Sequence changes in a minibinder against a PRC-barrel domain

The target was a PRC-barrel domain-containing protein from Actinomycetes.

Target sequence: MLFSEATGRTVISTSTAETVGTVAGLLIDAATARIVAVQLKKTSGNGDTLHWPDLTSFGADRVTVPNADVVTTATGTAADLGTKSTELLGKRLLTDAGTEIGTVDDIDFDPASGVVIALRTRDGAVDGDRLIGCGSYAVIVKHS

Starting binder sequence: SEEEELEEAIEQMLESLSERVPSYSEEEKREIRRSFLKFLFENVKSFEKEREFAERLFEIANQ

Structure prediction before any mutation:
Amino acid sequence: MLFSEATGRTVISTSTAETVGTVAGLLIDAATARIVAVQLKKTSGNGDTLHWPDLTSFGADRVTVPNADVVTTATGTAADLGTKSTELLGKRLLTDAGTEIGTVDDIDFDPASGVVIALRTRDGAVDGDRLIGCGSYAVIVKHS
Amino acid sequence: SEEEELEEAIEQMLESLSERVPSYSEEEKREIRRSFLKFLFENVKSFEKEREFAERLFEIANQ
């Protein structure tokens, strides 16, 4: 599933069938190549963060959660990422040898596991298992 | 501040690496680039400092 396809998706509570919010973004831990949380907008409560383990399903049409209470402020790794400029999209992509190989145009992820499958660039895809890290300057991947 | 102390520690680490890394094997150089870059990107908040430290590491480890 592409990050660009996931944004704007409605989040629904299975217990109430009510809208809880709308997907605004994904918090990705580049060191583990995993989505740790979903960022929400237009939430029904005070929270803006849906931690990945609290999801019921990241479906093709909608994201589901057990109830609105799982949408909270960010904690743990999600809080650390949220206080740093670590969004992968649009960021410079460097190898660990210092070669610039493009920019991150989109992200392909497995909606069942939250694993980053690939980073999409203009010249092709970079396998998610090559991810080393992401900072404010660049996303770093292993040199092939 | 904690940020300034971290940046000063990184300066000292880069200085130490510049003396030691030329004697490393290519595998050791790759490993130190990966571990150091990971540390920099996890801990350094300033865009300018993160770039500066990464570029200096590449200069040290690519000789």
């Amino acid at each position: 599933m592409l990050f660009s396809e996931a944004t704007g998706r409605t989040v629904i509570s299975t217990s109430t069938a009510e809208t809880v919010g709308t997907v605004a973004g994904l918090l990705i831990d580049a060191a583990t190549a995993r989505i740790v949380a979903v960022q929400l907008k237009k939430t029904s409560g005070n929270g803006d963060t849906l931690h990945w383990p609290d999801l019921t399903s990241f479906g093709a049409d909608r994201v589901t959660v057990p109830n609105a209470d799982v949408v909270t402020t960010a904690t743990g790794t999600a809080a650390d990422l949220g206080t740093k400029s670590t969004e992968l999209l649009g960021k410079r992509l460097l190898t660990d040898a210092g070669t610039e190989i493009g920019t991150v145009d989109d992200i392909d992820f497995d909606p069942a596991s939250g694993v980053v499958i690939a980073l999409r660039t203009r010249d092709g895809a970079v396998d998610g298992d090559r991810l080393i890290g992401c900072g404010s300057y660049a996303v770093i991947v292993k040199h092939s | 501040s904690e940020e300034e102390e971290l940046e000063e520690a990184i300066e000292q680490m880069l200085e130490s690496l510049s003396e030691r890394v030329p004697s490393y094997s290519e595998e050791e150089k790759r490993e130190i680039r990966r571990s150091f870059l990971k540390f920099l990107f996890e801990n350094v908040k300033s865009f300018e400092k993160e770039r500066e430290f990464a570029e200096r590491l590449f200069e040290i480890a690519n000789q």

All structures and binding changes were computed rather than measured, and each outcome reflects how a structure prediction judged that variant's interface.

1. F47M and R51W, both in binder helix 3, were predicted to impair binding severely. In the starting design, F47 had rested against target S136 and Y137, and R51 against the same tyrosine. With a flexible methionine replacing the ring and a bulky indole replacing the arginine, the binder could not be placed reliably, so neither change could be singled out. The starting design remained the parent sequence.

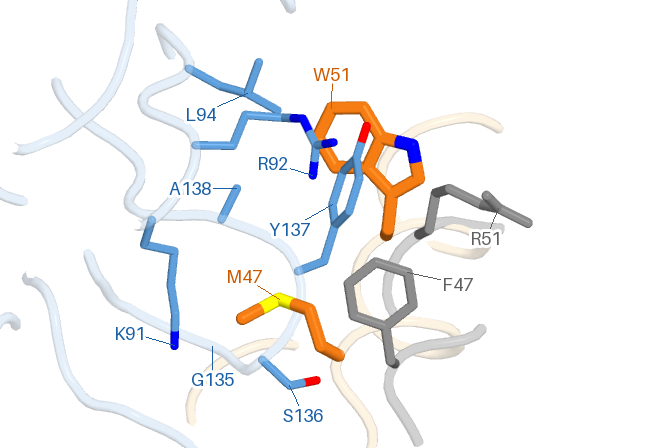
F47M and R51W overlaid on the earlier pose near target R92, S136 and Y137, with old side chains in gray, new ones in orange and target residues in blue. The close-ups each come from a single predicted structure, whose polar contacts are dashed; the text goes by what most predictions agree on, which may be fewer bonds.

2. With F41Y and E42R in helix 2, predicted affinity decreased sharply. Binder F41 had covered target C134, G135, A138 and I140, while E42 only grazed target A31 and K84. The design gave no trustworthy complex and was dropped. A hydroxyl on a largely nonpolar patch, or a positive charge near the target lysine, may have been unfavorable in this sequence.

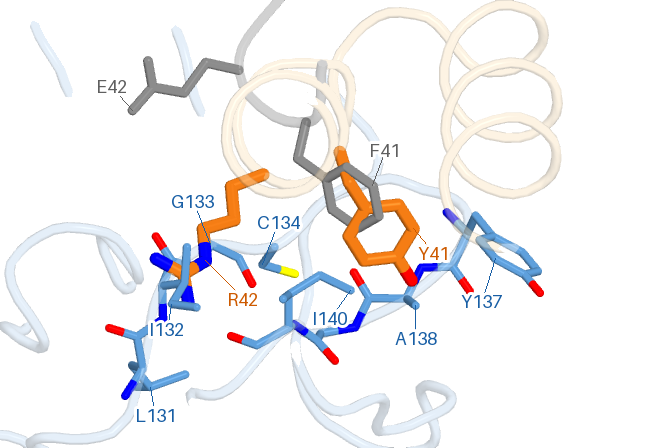
F41Y and E42R overlaid on the earlier pose, beside target C134, A138 and I140.

3. The design carrying E50D and F58V in helix 3 was predicted to bind far worse. Binder E50 had hydrogen-bonded to the backbone of target S136 and Y137, and F58 had lain across target D96, A97 and G98. Aspartate keeps the charge with less reach, and valine lacks the flat aromatic face, so either site could have suffered. No dependable pose emerged, and the parent sequence was kept.

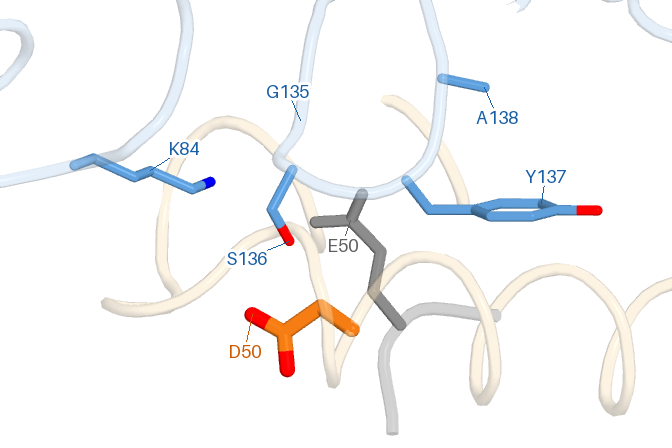
E50D superimposed on the earlier pose, with target G135, S136, Y137 and A138.

4. F47L together with F58L caused a large decrease in predicted affinity. These helix 3 phenylalanines had met separate patches, F47 at target S136 and Y137 and F58 at target D96 to G98. Leucine preserved hydrophobicity at both, yet the binder's placement became uncertain, suggesting that nonpolar character alone was not enough at one or both sites. Neither change was retained.

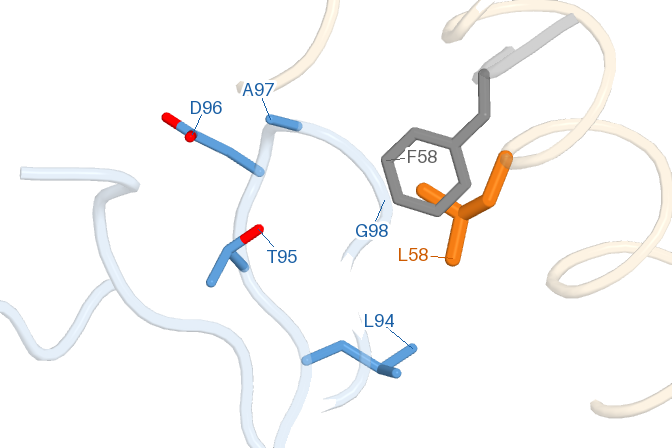
F58L beside target D96, A97 and G98.

5. E55I and F58L, in helix 3, were predicted to impair binding greatly. Binder E55 had only brushed target Y137, whereas F58 had covered target D96 to G98. Again there was no reliable pose, and the parent sequence stood. Since this design and the previous one shared F58L, loss of that ring was a plausible common cause, although it had not been tested alone.

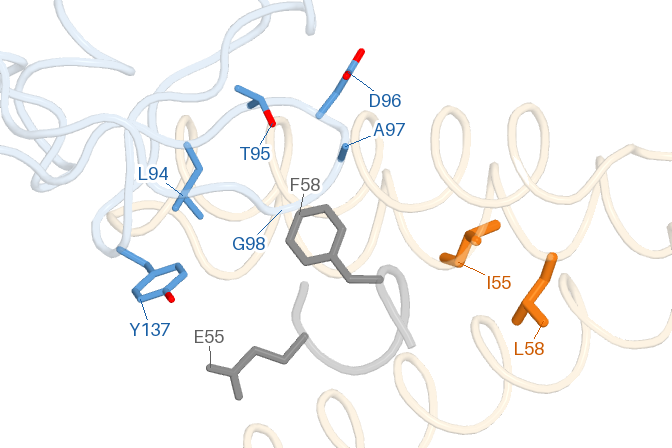
E55I and F58L overlaid on the earlier pose, near target D96, A97, G98 and Y137.

6. F41L in helix 2 and F47E in helix 3 were predicted to improve binding. Binder L41 kept the contacts with target G135 and I140, gave up C134 and A138, and reached G133. Binder E47 stayed against target S136 and Y137, and E50 newly settled against S136. Leucine may have suited this glycine-lined patch, and position 47 evidently did not require a ring, but the two contributions could not be separated. This design became the parent sequence.

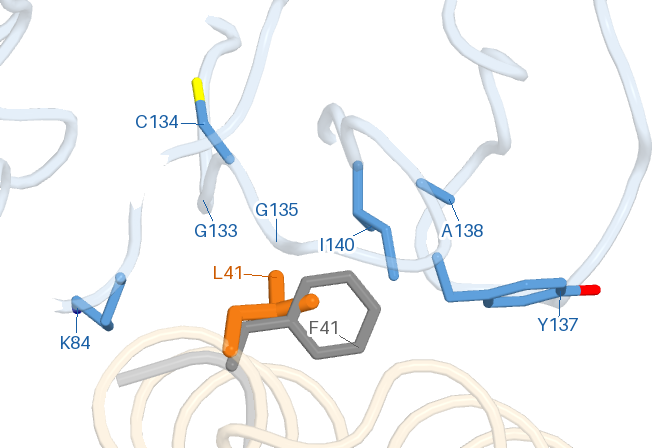
F41L among target G133, C134, G135, A138 and I140.

7. After L41V and F58I, predicted affinity decreased steeply. Binder V41 still touched target G133 and I140 but exchanged G135 for C134. Binder I58 reached only target G98, losing D96 and A97, and a new contact between binder A54 and target Y137 did not make up the difference. Both replacements branch at the beta carbon, which alters their shape and is generally less favorable in a helix. They were discarded.

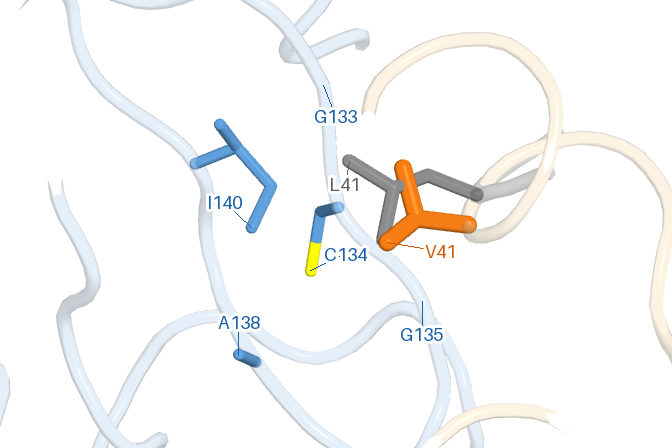
L41V next to target G133, C134, G135 and I140.

8. With R33S in helix 2 and F58Y in helix 3, the design was predicted to bind worse. The short serine lost the hydrogen bond from binder R33 to the backbone of target D96 and scarcely reached that residue. Binder Y58 kept target A97 and G98 and hydrogen-bonded to Y137, but no longer lay against D96; binder R34 also lost its packing there. A looser hold around target D96 was the likely cost. The parent sequence was unchanged.

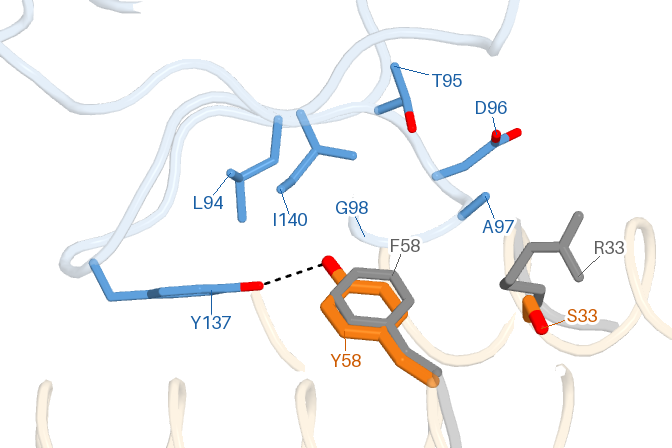
R33S and F58Y with target D96, A97, G98 and Y137.

9. K38R in helix 2 and A54L in helix 3 increased predicted affinity. Binder K38 had leaned on target I132, which R38 only skimmed, while L54 lightly touched target Y137 and I140 where alanine had made no lasting contact. The clearer gains lay elsewhere: binder E47 formed a salt bridge with target R92, the binder K45 backbone hydrogen-bonded to target S136, and binder E50 bonded to the backbone of target A138. Binder L37 lost contact with target I140. The pair may have subtly reseated the helices, and both changes entered the parent sequence.

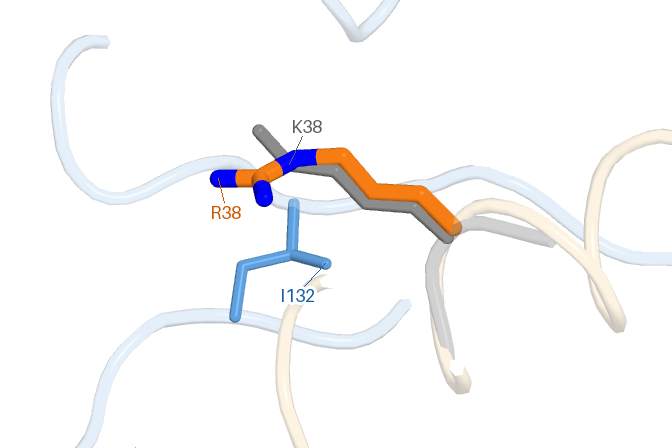
K38R beside target I132.

10. R51G and F58Y, both in helix 3, were predicted to impair binding markedly. Glycine removed most of the contact that binder R51 had made with target Y137. Binder Y58 still covered target D96 to G98 and added a hydrogen bond to the backbone of T95. The lost packing and glycine's tendency to destabilize helices offered a likely explanation, though a cost from the tyrosine could not be excluded. Neither change was kept.

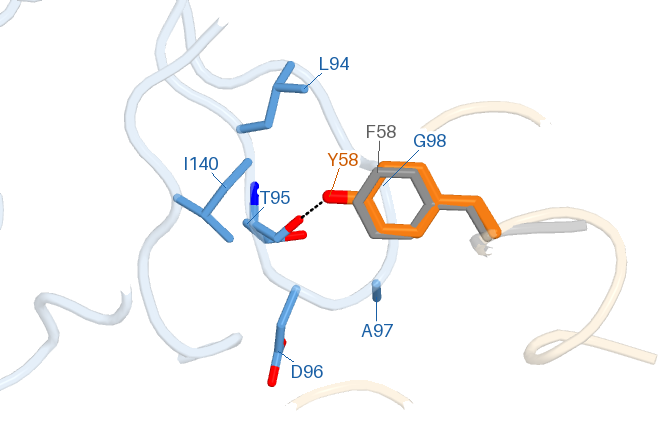
F58Y near target T95, D96, A97 and G98.

11. The design with E42K in helix 2 and A61F in helix 3 was predicted to bind better. Local contacts did not explain this: binder K42 only grazed target K84, as the glutamate had, and position 61 made no consistent target contact before or after. Elsewhere, binder R33 gained a salt bridge with target D96, so the benefit may have been indirect. Both changes were carried into the parent sequence.

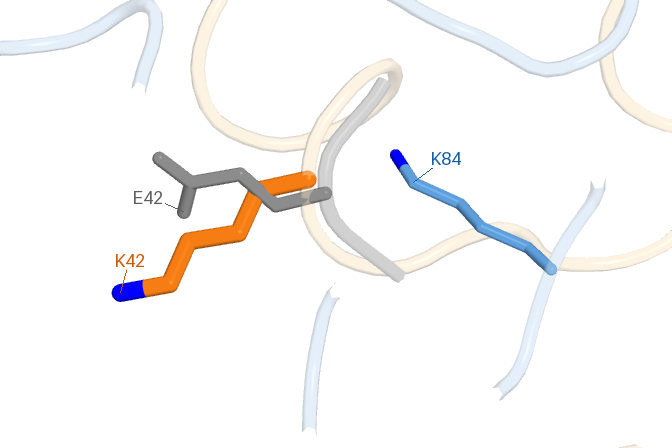
E42K beside target K84.

12. With E50K and R51L in helix 3, predicted affinity decreased. Binder E50 had nestled against target G135 to Y137 and hydrogen-bonded to the backbone of S136, Y137 and A138, while binder R51 lay on target Y137. Neither replacement held a stable contact, and the binder adopted a different pose. A carboxylate can accept hydrogen bonds from backbone amides and a lysine side chain cannot, which probably contributed. The design was set aside.

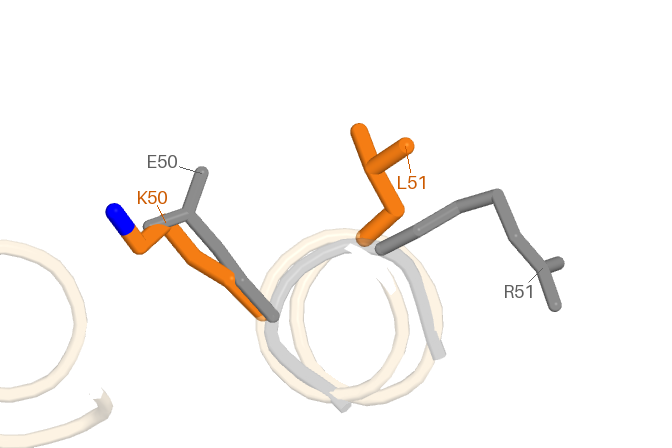
E50K and R51L, with the old binder overlaid on the new pose and no target residue near enough to draw.

13. L41I and E47D were predicted to impair binding severely. Binder L41 had sat on target G133, G135 and I140, with its backbone hydrogen-bonded to target K84. Binder E47 had paired with target R92 while touching S136 and Y137. Although both changes were conservative, no credible binding arrangement remained. Isoleucine's beta branch may have fitted poorly, as suspected for valine, or aspartate may have been too short for the salt bridge. The parent sequence was retained.

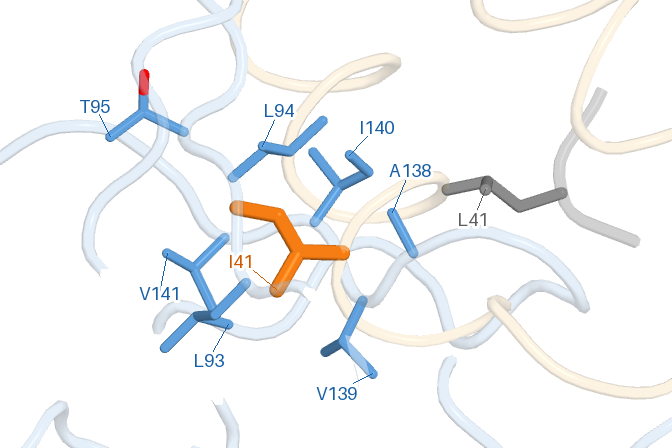
L41I superimposed on the earlier pose, with target L94, A138 and I140.

14. Combining L41Y with F58A decreased predicted affinity. Binder Y41 preserved the leucine's contacts and added target C134, so a tyrosine could be accommodated here. Binder A58 lost hold of target D96 to G98. Binder R33 gained contact with target A97 but lost its salt bridge to D96, and the bond from binder K45 to target S136 disappeared. Removing the F58 ring was the likelier cause, perhaps cushioned by the rearranged R33 and by binder L54 meeting target Y137. Neither change was adopted.

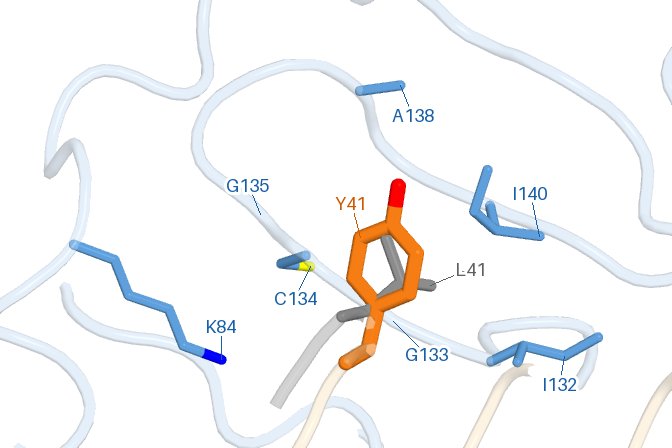
L41Y among target K84, G133, C134, G135 and I140.

15. The design carrying R38I in helix 2 and N62P in the C-terminal loop was predicted to bind worse. Binder I38 rested on target I132 and removed a positive charge near target K142, both seemingly favorable. However, proline lost the hydrogen bond from binder N62 to the backbone of target A97. Binder R33 also lost its salt bridge to target D96, and R34 its packing against target D96 and I132. These losses apparently outweighed the gain, and the parent sequence stood.

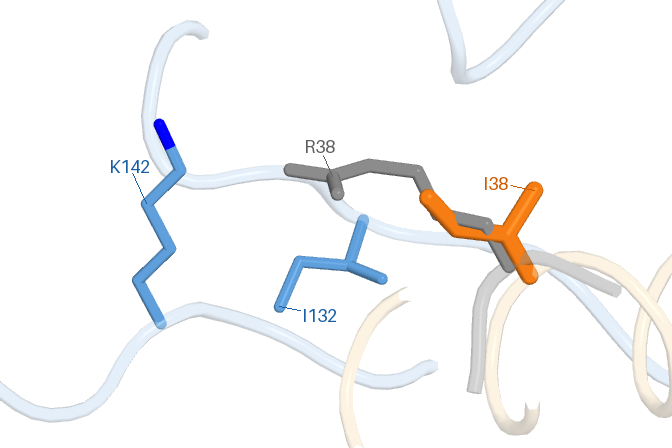
R38I beside target I132 and K142.

16. R34K in helix 2 and F58L in helix 3 led to a large decrease in predicted affinity. Binder R34 had formed a salt bridge with target D96 and lain against D96, I132 and K142; lysine kept only the unfavorable proximity to target K142. Binder L58 lost target G98, and the hydrogen bonds from binder L41 to target K84 and from binder E50 to target A138 also went, although binder R38 gained one to the backbone of target I132. Positive charge alone may not have replaced the broad guanidinium group, but F58L confounded that reading. Both changes were rejected.

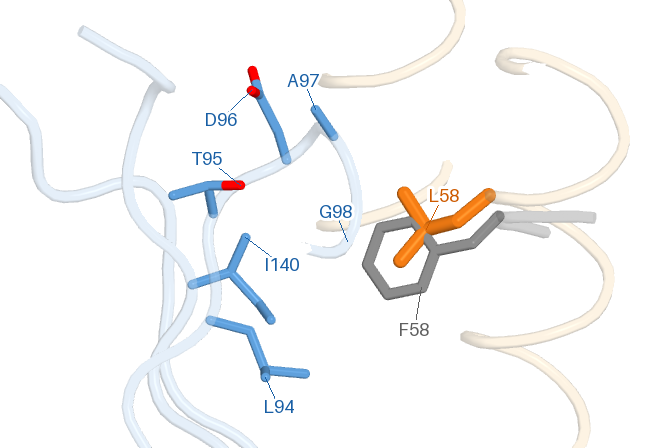
F58L with target D96, A97, G98 and I140.

Design 11 was the best overall, carrying K38R, F41L, E42K, F47E, A54L and A61F. It was predicted to bind far better than the starting design, and its interface was modelled with confidence.

Final binder sequence: SEEEELEEAIEQMLESLSERVPSYSEEEKREIRRSFLRFLLKNVKSEEKEREFLERLFEIFNQ

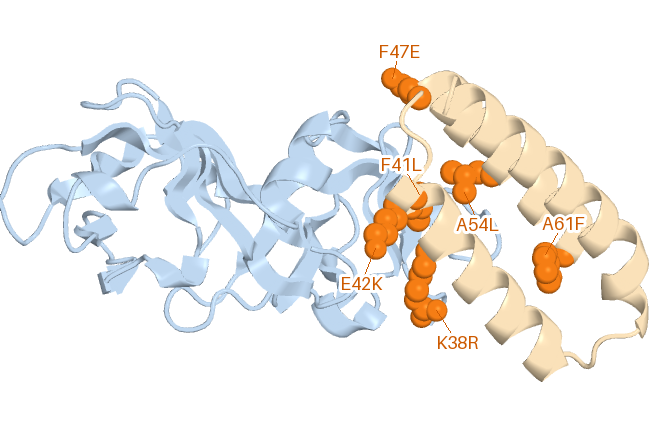
The whole final complex, with the target in pale blue, the binder in pale orange and side chains that differ from the start as orange spheres.

Because changes came in pairs, the preferences at single positions were inferences. Around target D96 to G98, the predictions favored binder arginines at 33 and 34 to pair with the aspartate, leucine at 37 beside it, phenylalanine at 58 lying across the segment, and a hydrogen-bonding residue such as asparagine at 62.

Along target G133 to I140, they favored binder leucine at 41, glutamate at 50 to engage the target backbone, glutamate at 47 to reach target R92, and arginine at 51 against target Y137. Leucine at 54 added a nonpolar contact with target I140, whereas binder R38, K42 and F61 accompanied gains without a clear direct role.

The predictions argued against beta-branched residues at binder position 41, shortening the glutamates at 47 and 50, reversing the charge at 50, replacing R33, R34 or R51, and proline at 62. Every design that replaced binder F58, even with tyrosine, was predicted to bind worse.